# Side-chain swaps in a minibinder against an LEA-2 protein

The target was a late embryogenesis abundant protein LEA-2 subgroup domain-containing protein from Xanthomonadaceae.

Target sequence: MKHALKLSLAATALALLAACGTGAKRVSPPSAAIQQLTVQANGDWTVDLRLHNFSSVSMRFDSVRLEVSVDEHTAGTLNATPAISIGPTAADVVKVSLKPEGMARIAVADALAGRRSLSYRLQGKVSATPEGASKPREFKVDDRSQLNPAPGLEGVLR

Starting binder: MSMPSIDEIEAEGIRRGESPEQRRKRNKILLKAYQFALKDTKEKIKETKKLLKKASPKEKKARKEYKKDLKELYEFRDWLKEQIKRTKKLL

The two are predicted to dock like this:
Amino acid sequence: MKHALKLSLAATALALLAACGTGAKRVSPPSAAIQQLTVQANGDWTVDLRLHNFSSVSMRFDSVRLEVSVDEHTAGTLNATPAISIGPTAADVVKVSLKPEGMARIAVADALAGRRSLSYRLQGKVSATPEGASKPREFKVDDRSQLNPAPGLEGVLR
Amino acid sequence: MSMPSIDEIEAEGIRRGESPEQRRKRNKILLKAYQFALKDTKEKIKETKKLLKKASPKEKKARKEYKKDLKELYEFRDWLKEQIKRTKKLL
Repeated sequence: MKHALKLSLAATALALLAACGTGAKRVSPPSAAIQQLTVQANGDWTVDLRLHNFSSVSMRFDSVRLEVSVDEHTAGTLNATPAISIGPTAADVVKVSLKPEGMARIAVADALAGRRSLSYRLQGKVSATPEGASKPREFKVDDRSQLNPAPGLEGVLR
Repeated sequence: MSMPSIDEIEAEGIRRGESPEQRRKRNKILLKAYQFALKDTKEKIKETKKLLKKASPKEKKARKEYKKDLKELYEFRDWLKEQIKRTKKLL
């Protein structure tokens, strides 16, 4: 199993090198997902935002500005300056606070209370700087998924 | 944009076999959400009224949008007040 994975990664690396005159590095748009949403005691949300670097190089994530919708209700904008580097094909998490708009607030409460799935959408822009580059790149993001109430954790969707 | 009322949510919970304690816990969660949403909606009404008052009469499109926003905010505020009232009766 682990040797097969290492061989698969090596084969991918060799294919990239074979393609590589002067263009071996590939910078690809990242994706964003909600790893966890927590409703705070004051009604605000903590969003554990998962950023996935699909590039073949490390990327330092400089800024995030993403509109959040839940069950088609606009919740607001996640703004962060993560200042973290994420390795090739890897992901990491940043915590972002959000004061949700009223209908989104109710949609989350309804999902938690009814123990049902909640659909979400993240749409906006991420700025990241590739390792070895002098300038950041801006990427559009539009990602959708679902969250479920976390068993045993009050006020938590994941 | 239509959301189920608290009475519809309660009826669905009964159909799904929720115990009285599960329904009370759910209704407490929803009550807090309605109350936070009401506070936020009242603040948005105040802000939108200020924008409408500040807008030039010549900015017809912007003023029309603010008036539309206010109508929707007033409707949501009234709906939230009713949900809060009904939810408190179920606790």

All structures and outcomes here are a model's predictions, plausible but never checked by measurement.

## 1. A33Y

A33, in the binder's second helix, rested against target I106. Swapping it for tyrosine brought a large predicted loss. No reliable binding pose emerged, probably because the ring could not fit where a methyl group had sat.

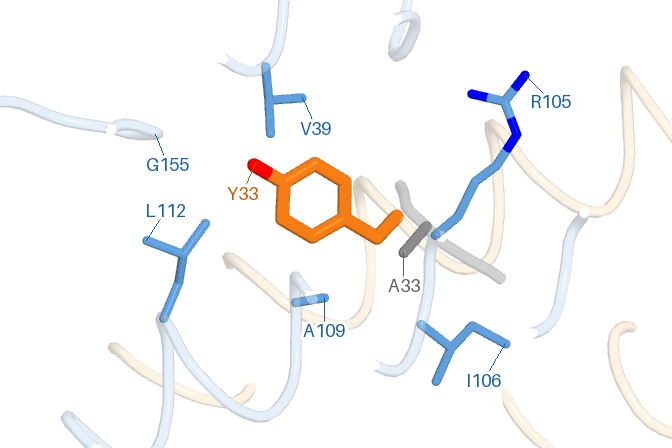
A33Y, with the old side chain in gray, the new one in orange and target residues, including R105, I106 and A109, in blue. Throughout, dashed lines are the polar contacts of just the one model drawn; the text goes by what most predictions agree on, which may be fewer bonds.

## 2. R26L

Binder R26, in helix 2, lay against target A113. With leucine there, the variant was predicted to bind worse. L26 touched target L112 and A113, but the pose shifted. Despite new contacts with target D110 and R115, binder F36 left target N42 and G43, and binder D40 lost its salt bridge to target R105. Those losses may have outweighed the additions.

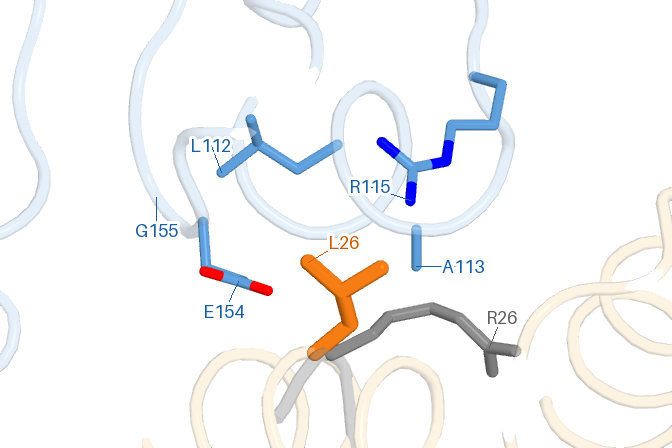
R26L near target L112, A113 and R115, with the old binder laid onto the new pose.

## 3. E18Q

E18, in a binder loop, only grazed target A113. Replacing it with glutamine left predicted affinity about the same, and the swap was not kept. Q18 made no lasting contact, and binder R16 lost its hydrogen bond to the target G114 backbone, apparently at little cost.

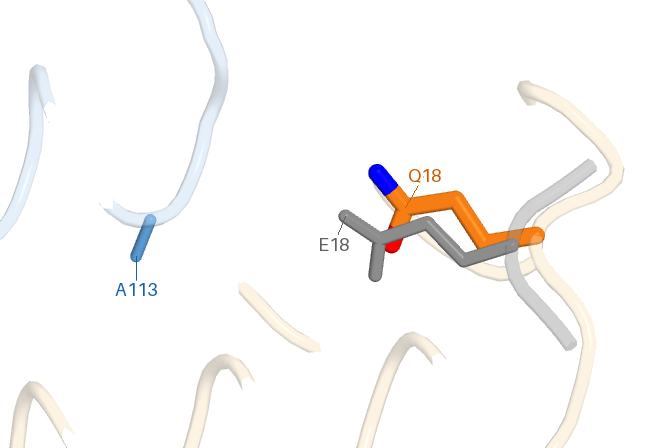
E18Q beside target A113.

## 4. A37W

Tryptophan replaced binder A37, which sat in helix 2 against target G102 and I106. Predicted affinity fell sharply, and the variant found no convincing pose. Glycine lets a neighboring helix approach closely, which likely left no room for an indole.

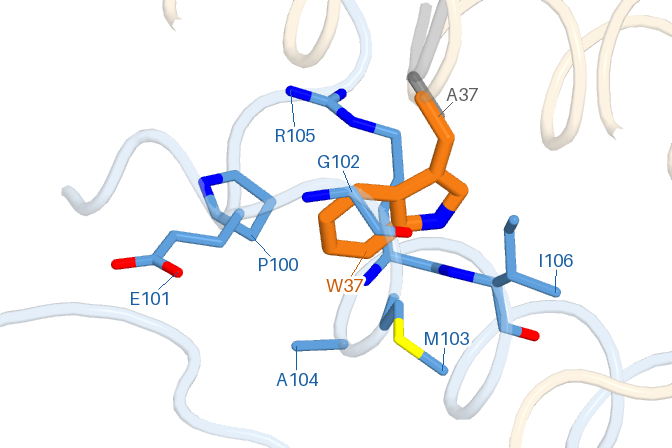
A37W laid onto the baseline pose, near target G102, R105 and I106.

## 5. A37K

The same alanine, facing target G102 and I106, became lysine. This variant was predicted to bind far worse. It could not be placed with confidence; lysine's length, and its positive charge near target R105, were plausible causes.

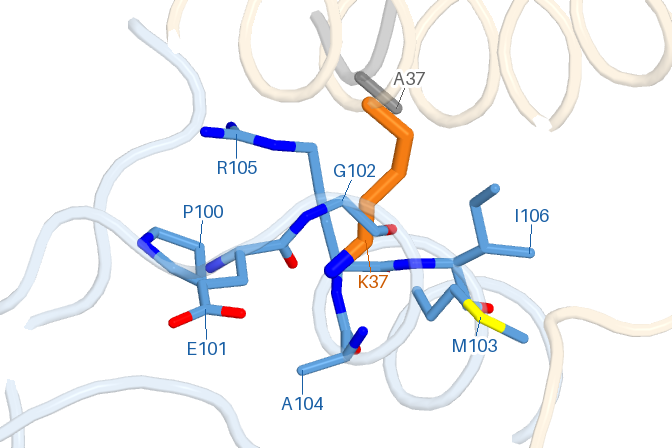
A37K laid onto the baseline pose, near target G102, R105 and I106.

## 6. M3L and M30 from L30

Two swaps came together, M3L and L30M. Binder M3, in the N-terminal loop, had touched target M103, I106 and A107, while binder L30, in helix 2, had met target A109 and D110. The pair gave a predicted gain and replaced the starting design as the baseline. Both positions kept their partners, with L3 adding target H73 and M30 adding target A113. Broader packing probably helped, though neither swap was tested alone.

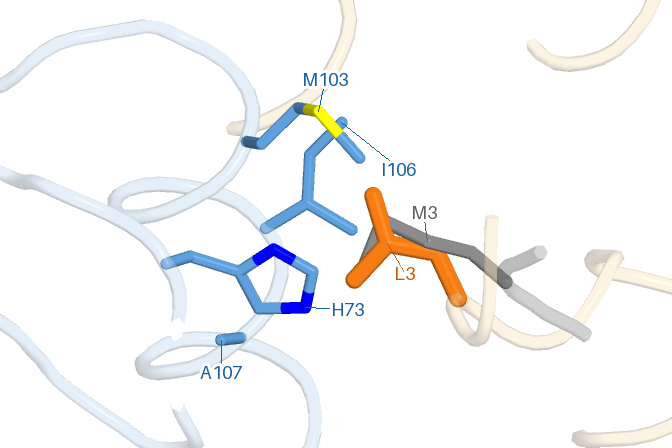
M3L among target H73, M103, I106 and A107.

## 7. K25H and A37L

In binder helix 2, K25 formed a salt bridge with target E154, and A37 contacted target G102 and I106. Predicted affinity was much lower with histidine and leucine in their places. No dependable pose remained. Crowding at position 37 fitted the earlier variants, but removing the lysine's charge could also have contributed.

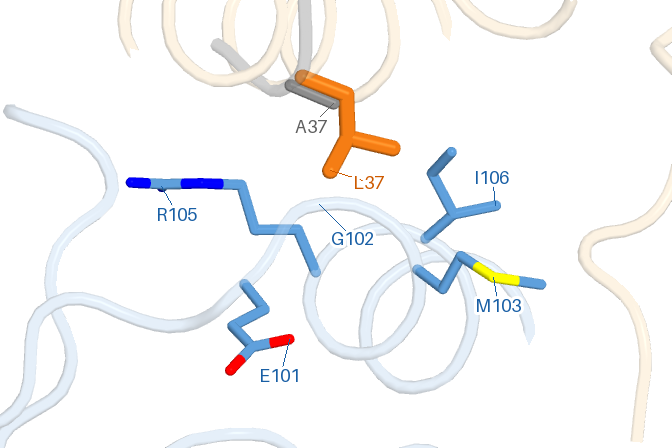
A37L laid onto the baseline pose, near target G102 and I106.

## 8. M30F and D40Q

Binder M30 lay across target A109, D110 and A113, and D40, farther along helix 2, paired with target K99 and R105. The double swap produced a large predicted loss. The model gave no trustworthy pose, so a clash from the rigid ring could not be separated from the removal of the salt bridges.

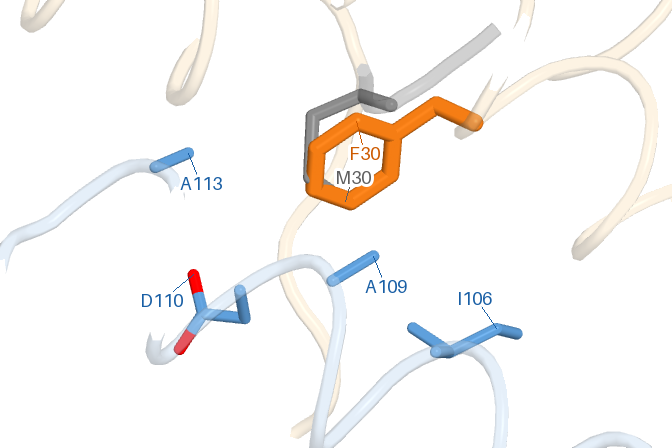
M30F near target A109, D110 and A113.

## 9. L3T and K44R

Binder L3 touched target H73, M103, I106 and A107, whereas binder K44, in helix 2, scarcely reached target E101. With threonine and arginine substituted, predicted affinity fell. R44 formed a salt bridge with target E101 and binder P4 met target I106, but T3 kept only I106, and binder M30 lost target A113. The new charge pair seemingly could not repay the lost hydrophobic packing.

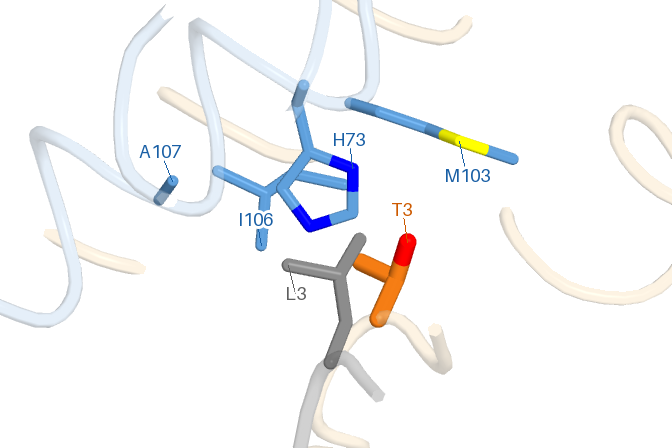
L3T with target H73, M103, I106 and A107.

## 10. I9R

I9, in binder helix 1, made only marginal contact with target D110. The arginine variant was predicted to bind better and became the baseline. R9 lay against that aspartate and formed a salt bridge with it, suggesting that a long, positive side chain suited this acidic spot.

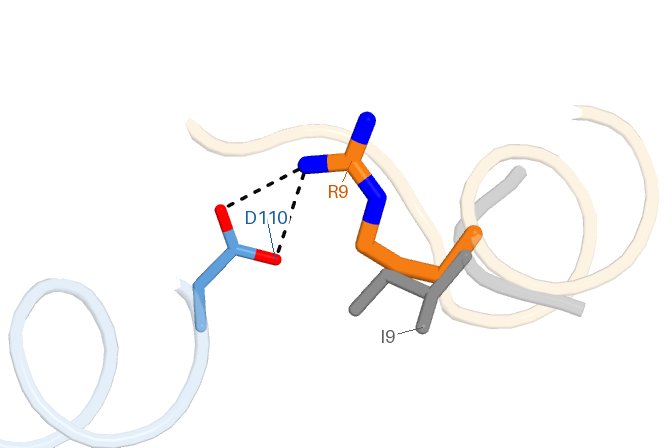
I9R beside target D110.

## 11. S2Q

Glutamine replaced S2, which brushed target H73 from the binder's N-terminal loop. Predicted affinity was essentially unchanged, and serine stayed. Q2 found no steady partner, so this position probably contributed little.

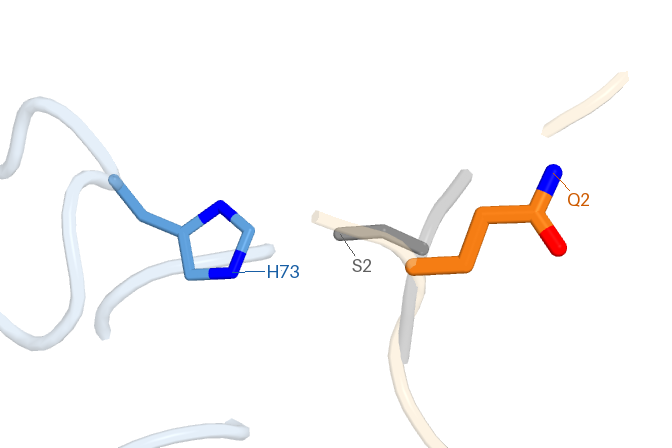
S2Q beside target H73.

## 12. R26M and A37Y

Binder R26 contacted target A113, and binder A37 faced target G102 and I106. After both swaps, predicted affinity fell steeply. The binder adopted a different pose, in which M26 grazed target M103, while Y37 touched target R105 and A109 and hydrogen-bonded to the R105 backbone. Tyrosine's bulk may have forced the move, although changing R26 alone had also disturbed the pose.

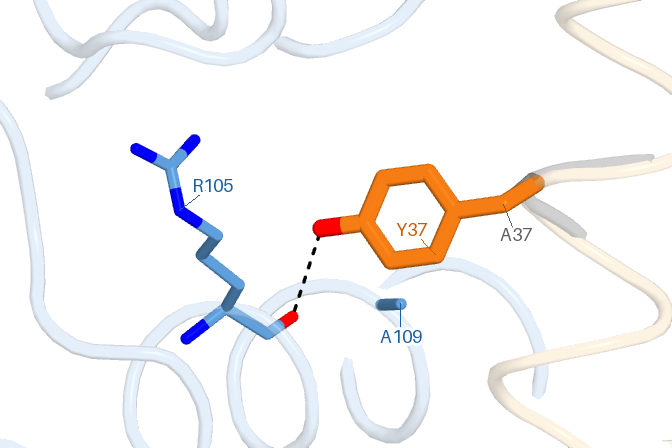
A37Y near target R105 and A109, with the old binder laid onto the new pose.

## 13. D40W

Binder D40 held salt bridges to target K99 and R105. Tryptophan there was predicted to bind about as well, and was not adopted. W40 leaned on target E101 and G102, while binder F36 lost contact with target R105. New packing may have offset the missing charge pairs, which appeared replaceable.

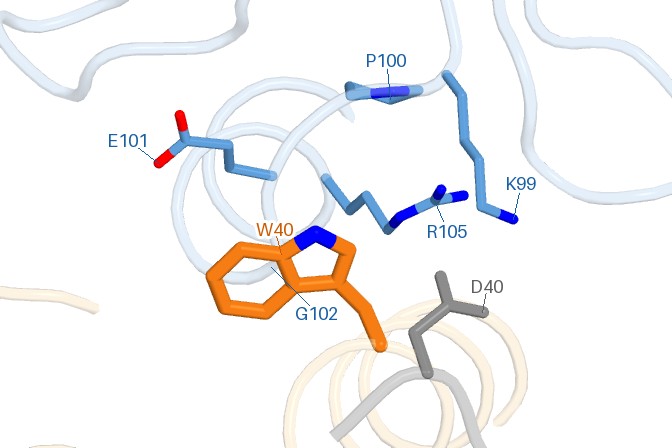
D40W with target K99, E101, G102 and R105.

## 14. I29V

I29, in binder helix 2, nestled against target A109, L112 and A113. Shortening it to valine gave a predicted loss. V29 retained both alanine contacts but no longer reached target L112, so the extra carbon had likely filled useful hydrophobic space.

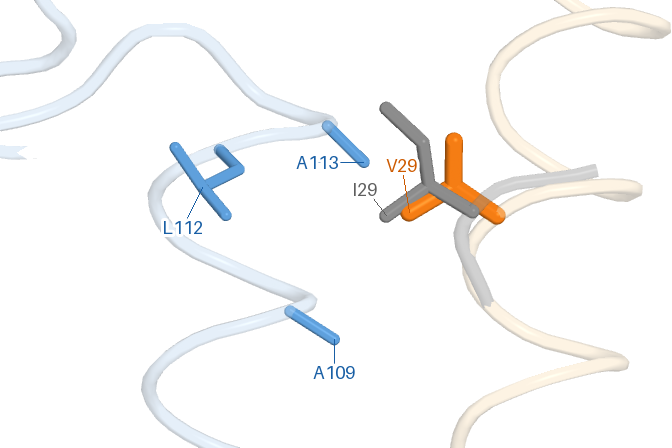
I29V with target A109, L112 and A113.

## 15. A37E

Glutamate took the place of binder A37, opposite target G102 and I106. Predicted affinity was lower. E37 kept both contacts and formed a salt bridge with target R105. Elsewhere, binder L3 traded target H73 and M103 for D110, binder R9 stopped packing against D110, and binder W79 reached target M103. A complementary charge perhaps made the extra bulk less damaging without cancelling its cost.

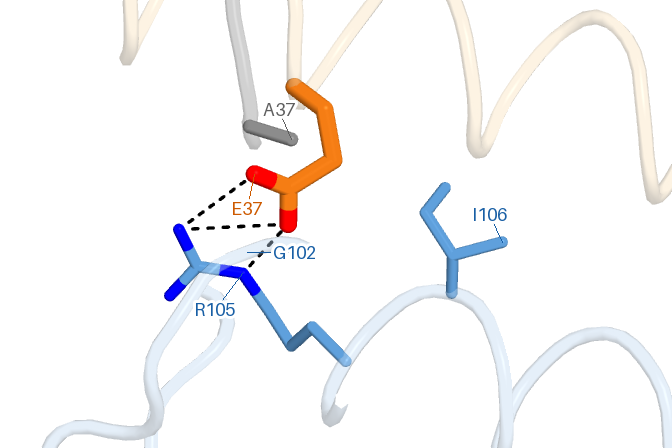
A37E with target G102, R105 and I106.

## 16. E18Y

In this baseline, binder loop residue E18 had no persistent target contact. Tyrosine brought no clear predicted gain or loss, so glutamate remained. Y18 skimmed target G114 and R115, and binder R26 gained a hydrogen bond to the target A113 backbone. These peripheral contacts seemed to matter little.

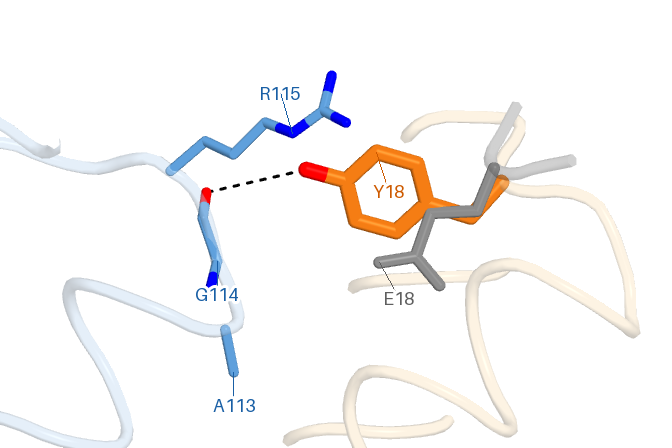
E18Y near target A113, G114 and R115.

## 17. A37S

Binder A37, still against target G102 and I106, became serine. Predicted affinity rose, making this variant the baseline. S37 hydrogen-bonded to the target G102 backbone and to target R105, which binder A33 now also touched. Binder L3 exchanged target H73 for D110, and binder R9 lost its packing against D110 but kept the salt bridge. Serine was probably small enough for the gap while offering a hydroxyl to the polar groups lining it.

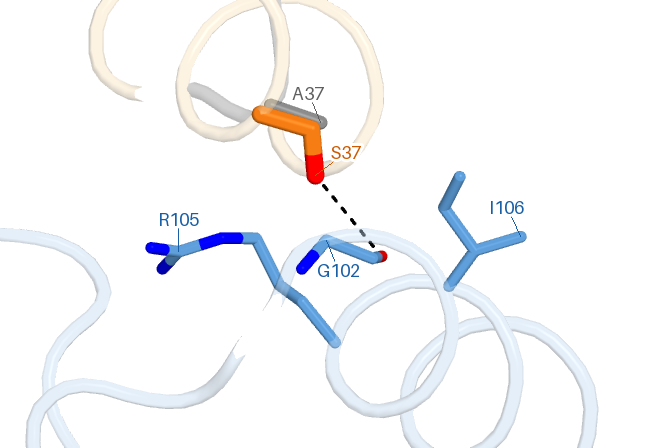
A37S with target G102, R105 and I106.

## 18. R9I and E10D

In binder helix 1, R9 was paired with target D110, while E10 had no stable target partner. Swapping them for isoleucine and aspartate caused a large predicted loss. I9 touched target D110 without a salt bridge, and D10 remained unengaged. Binder L3 and P4 lost target D110, L3 regained target H73, and binder R16 touched target G114 without its former hydrogen bond. The missing charge pair was a likely cause, though aspartate's poorer helix propensity could have added to it.

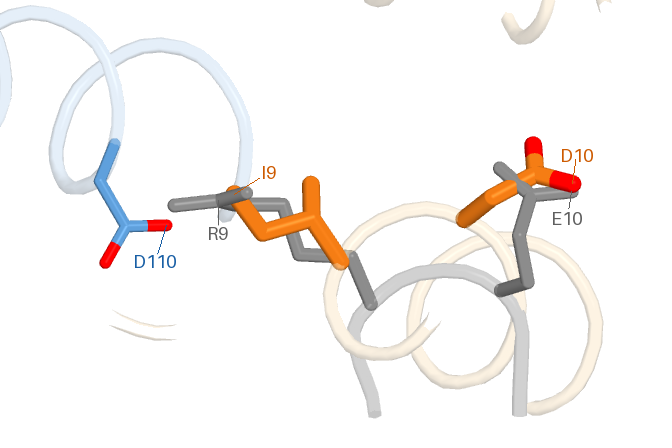
R9I and E10D near target D110.

## The final design

Variant 17 was the best overall. It carried M3L, I9R, L30M and A37S, had a confidently modelled interface, and was predicted to bind far better than the starting design.

Final binder: MSLPSIDEREAEGIRRGESPEQRRKRNKIMLKAYQFSLKDTKEKIKETKKLLKKASPKEKKARKEYKKDLKELYEFRDWLKEQIKRTKKLL

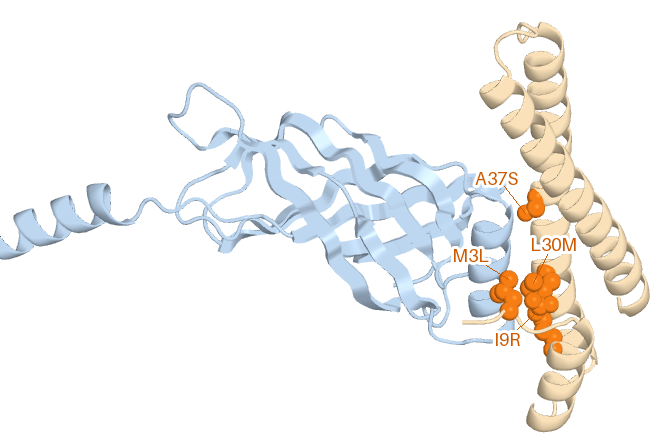
The final complex, with the target in pale blue, the binder in pale orange and the side chains that differ from the start as orange spheres.

## What this target wants from a binder

The predictions favored hydrophobic coverage of the target helix running from G102 to G114. Binder L3, Y34, F76 and W79 gathered around target I106, binder I29 and M30 covered target A109 and A113, and binder F36 met target N42, G43 and R105. Sizable aliphatic side chains suited positions 3, 29 and 30.

Around that core, the predictions favored well-placed polar groups: arginine at binder position 9 to pair with target D110, and serine at 37 to hydrogen-bond with target G102 and R105. Binder R26 was best retained, position 40 accepted aspartate or tryptophan, and the swaps at 2 and 18 made little difference.

The main thing to avoid was bulk at binder positions 33 and 37, where the helices appeared to approach closely; at 37, even a new salt bridge came with a predicted loss. Trimming I29 was also disfavored, as were the double swaps that put threonine at 3, phenylalanine at 30 or isoleucine back at 9.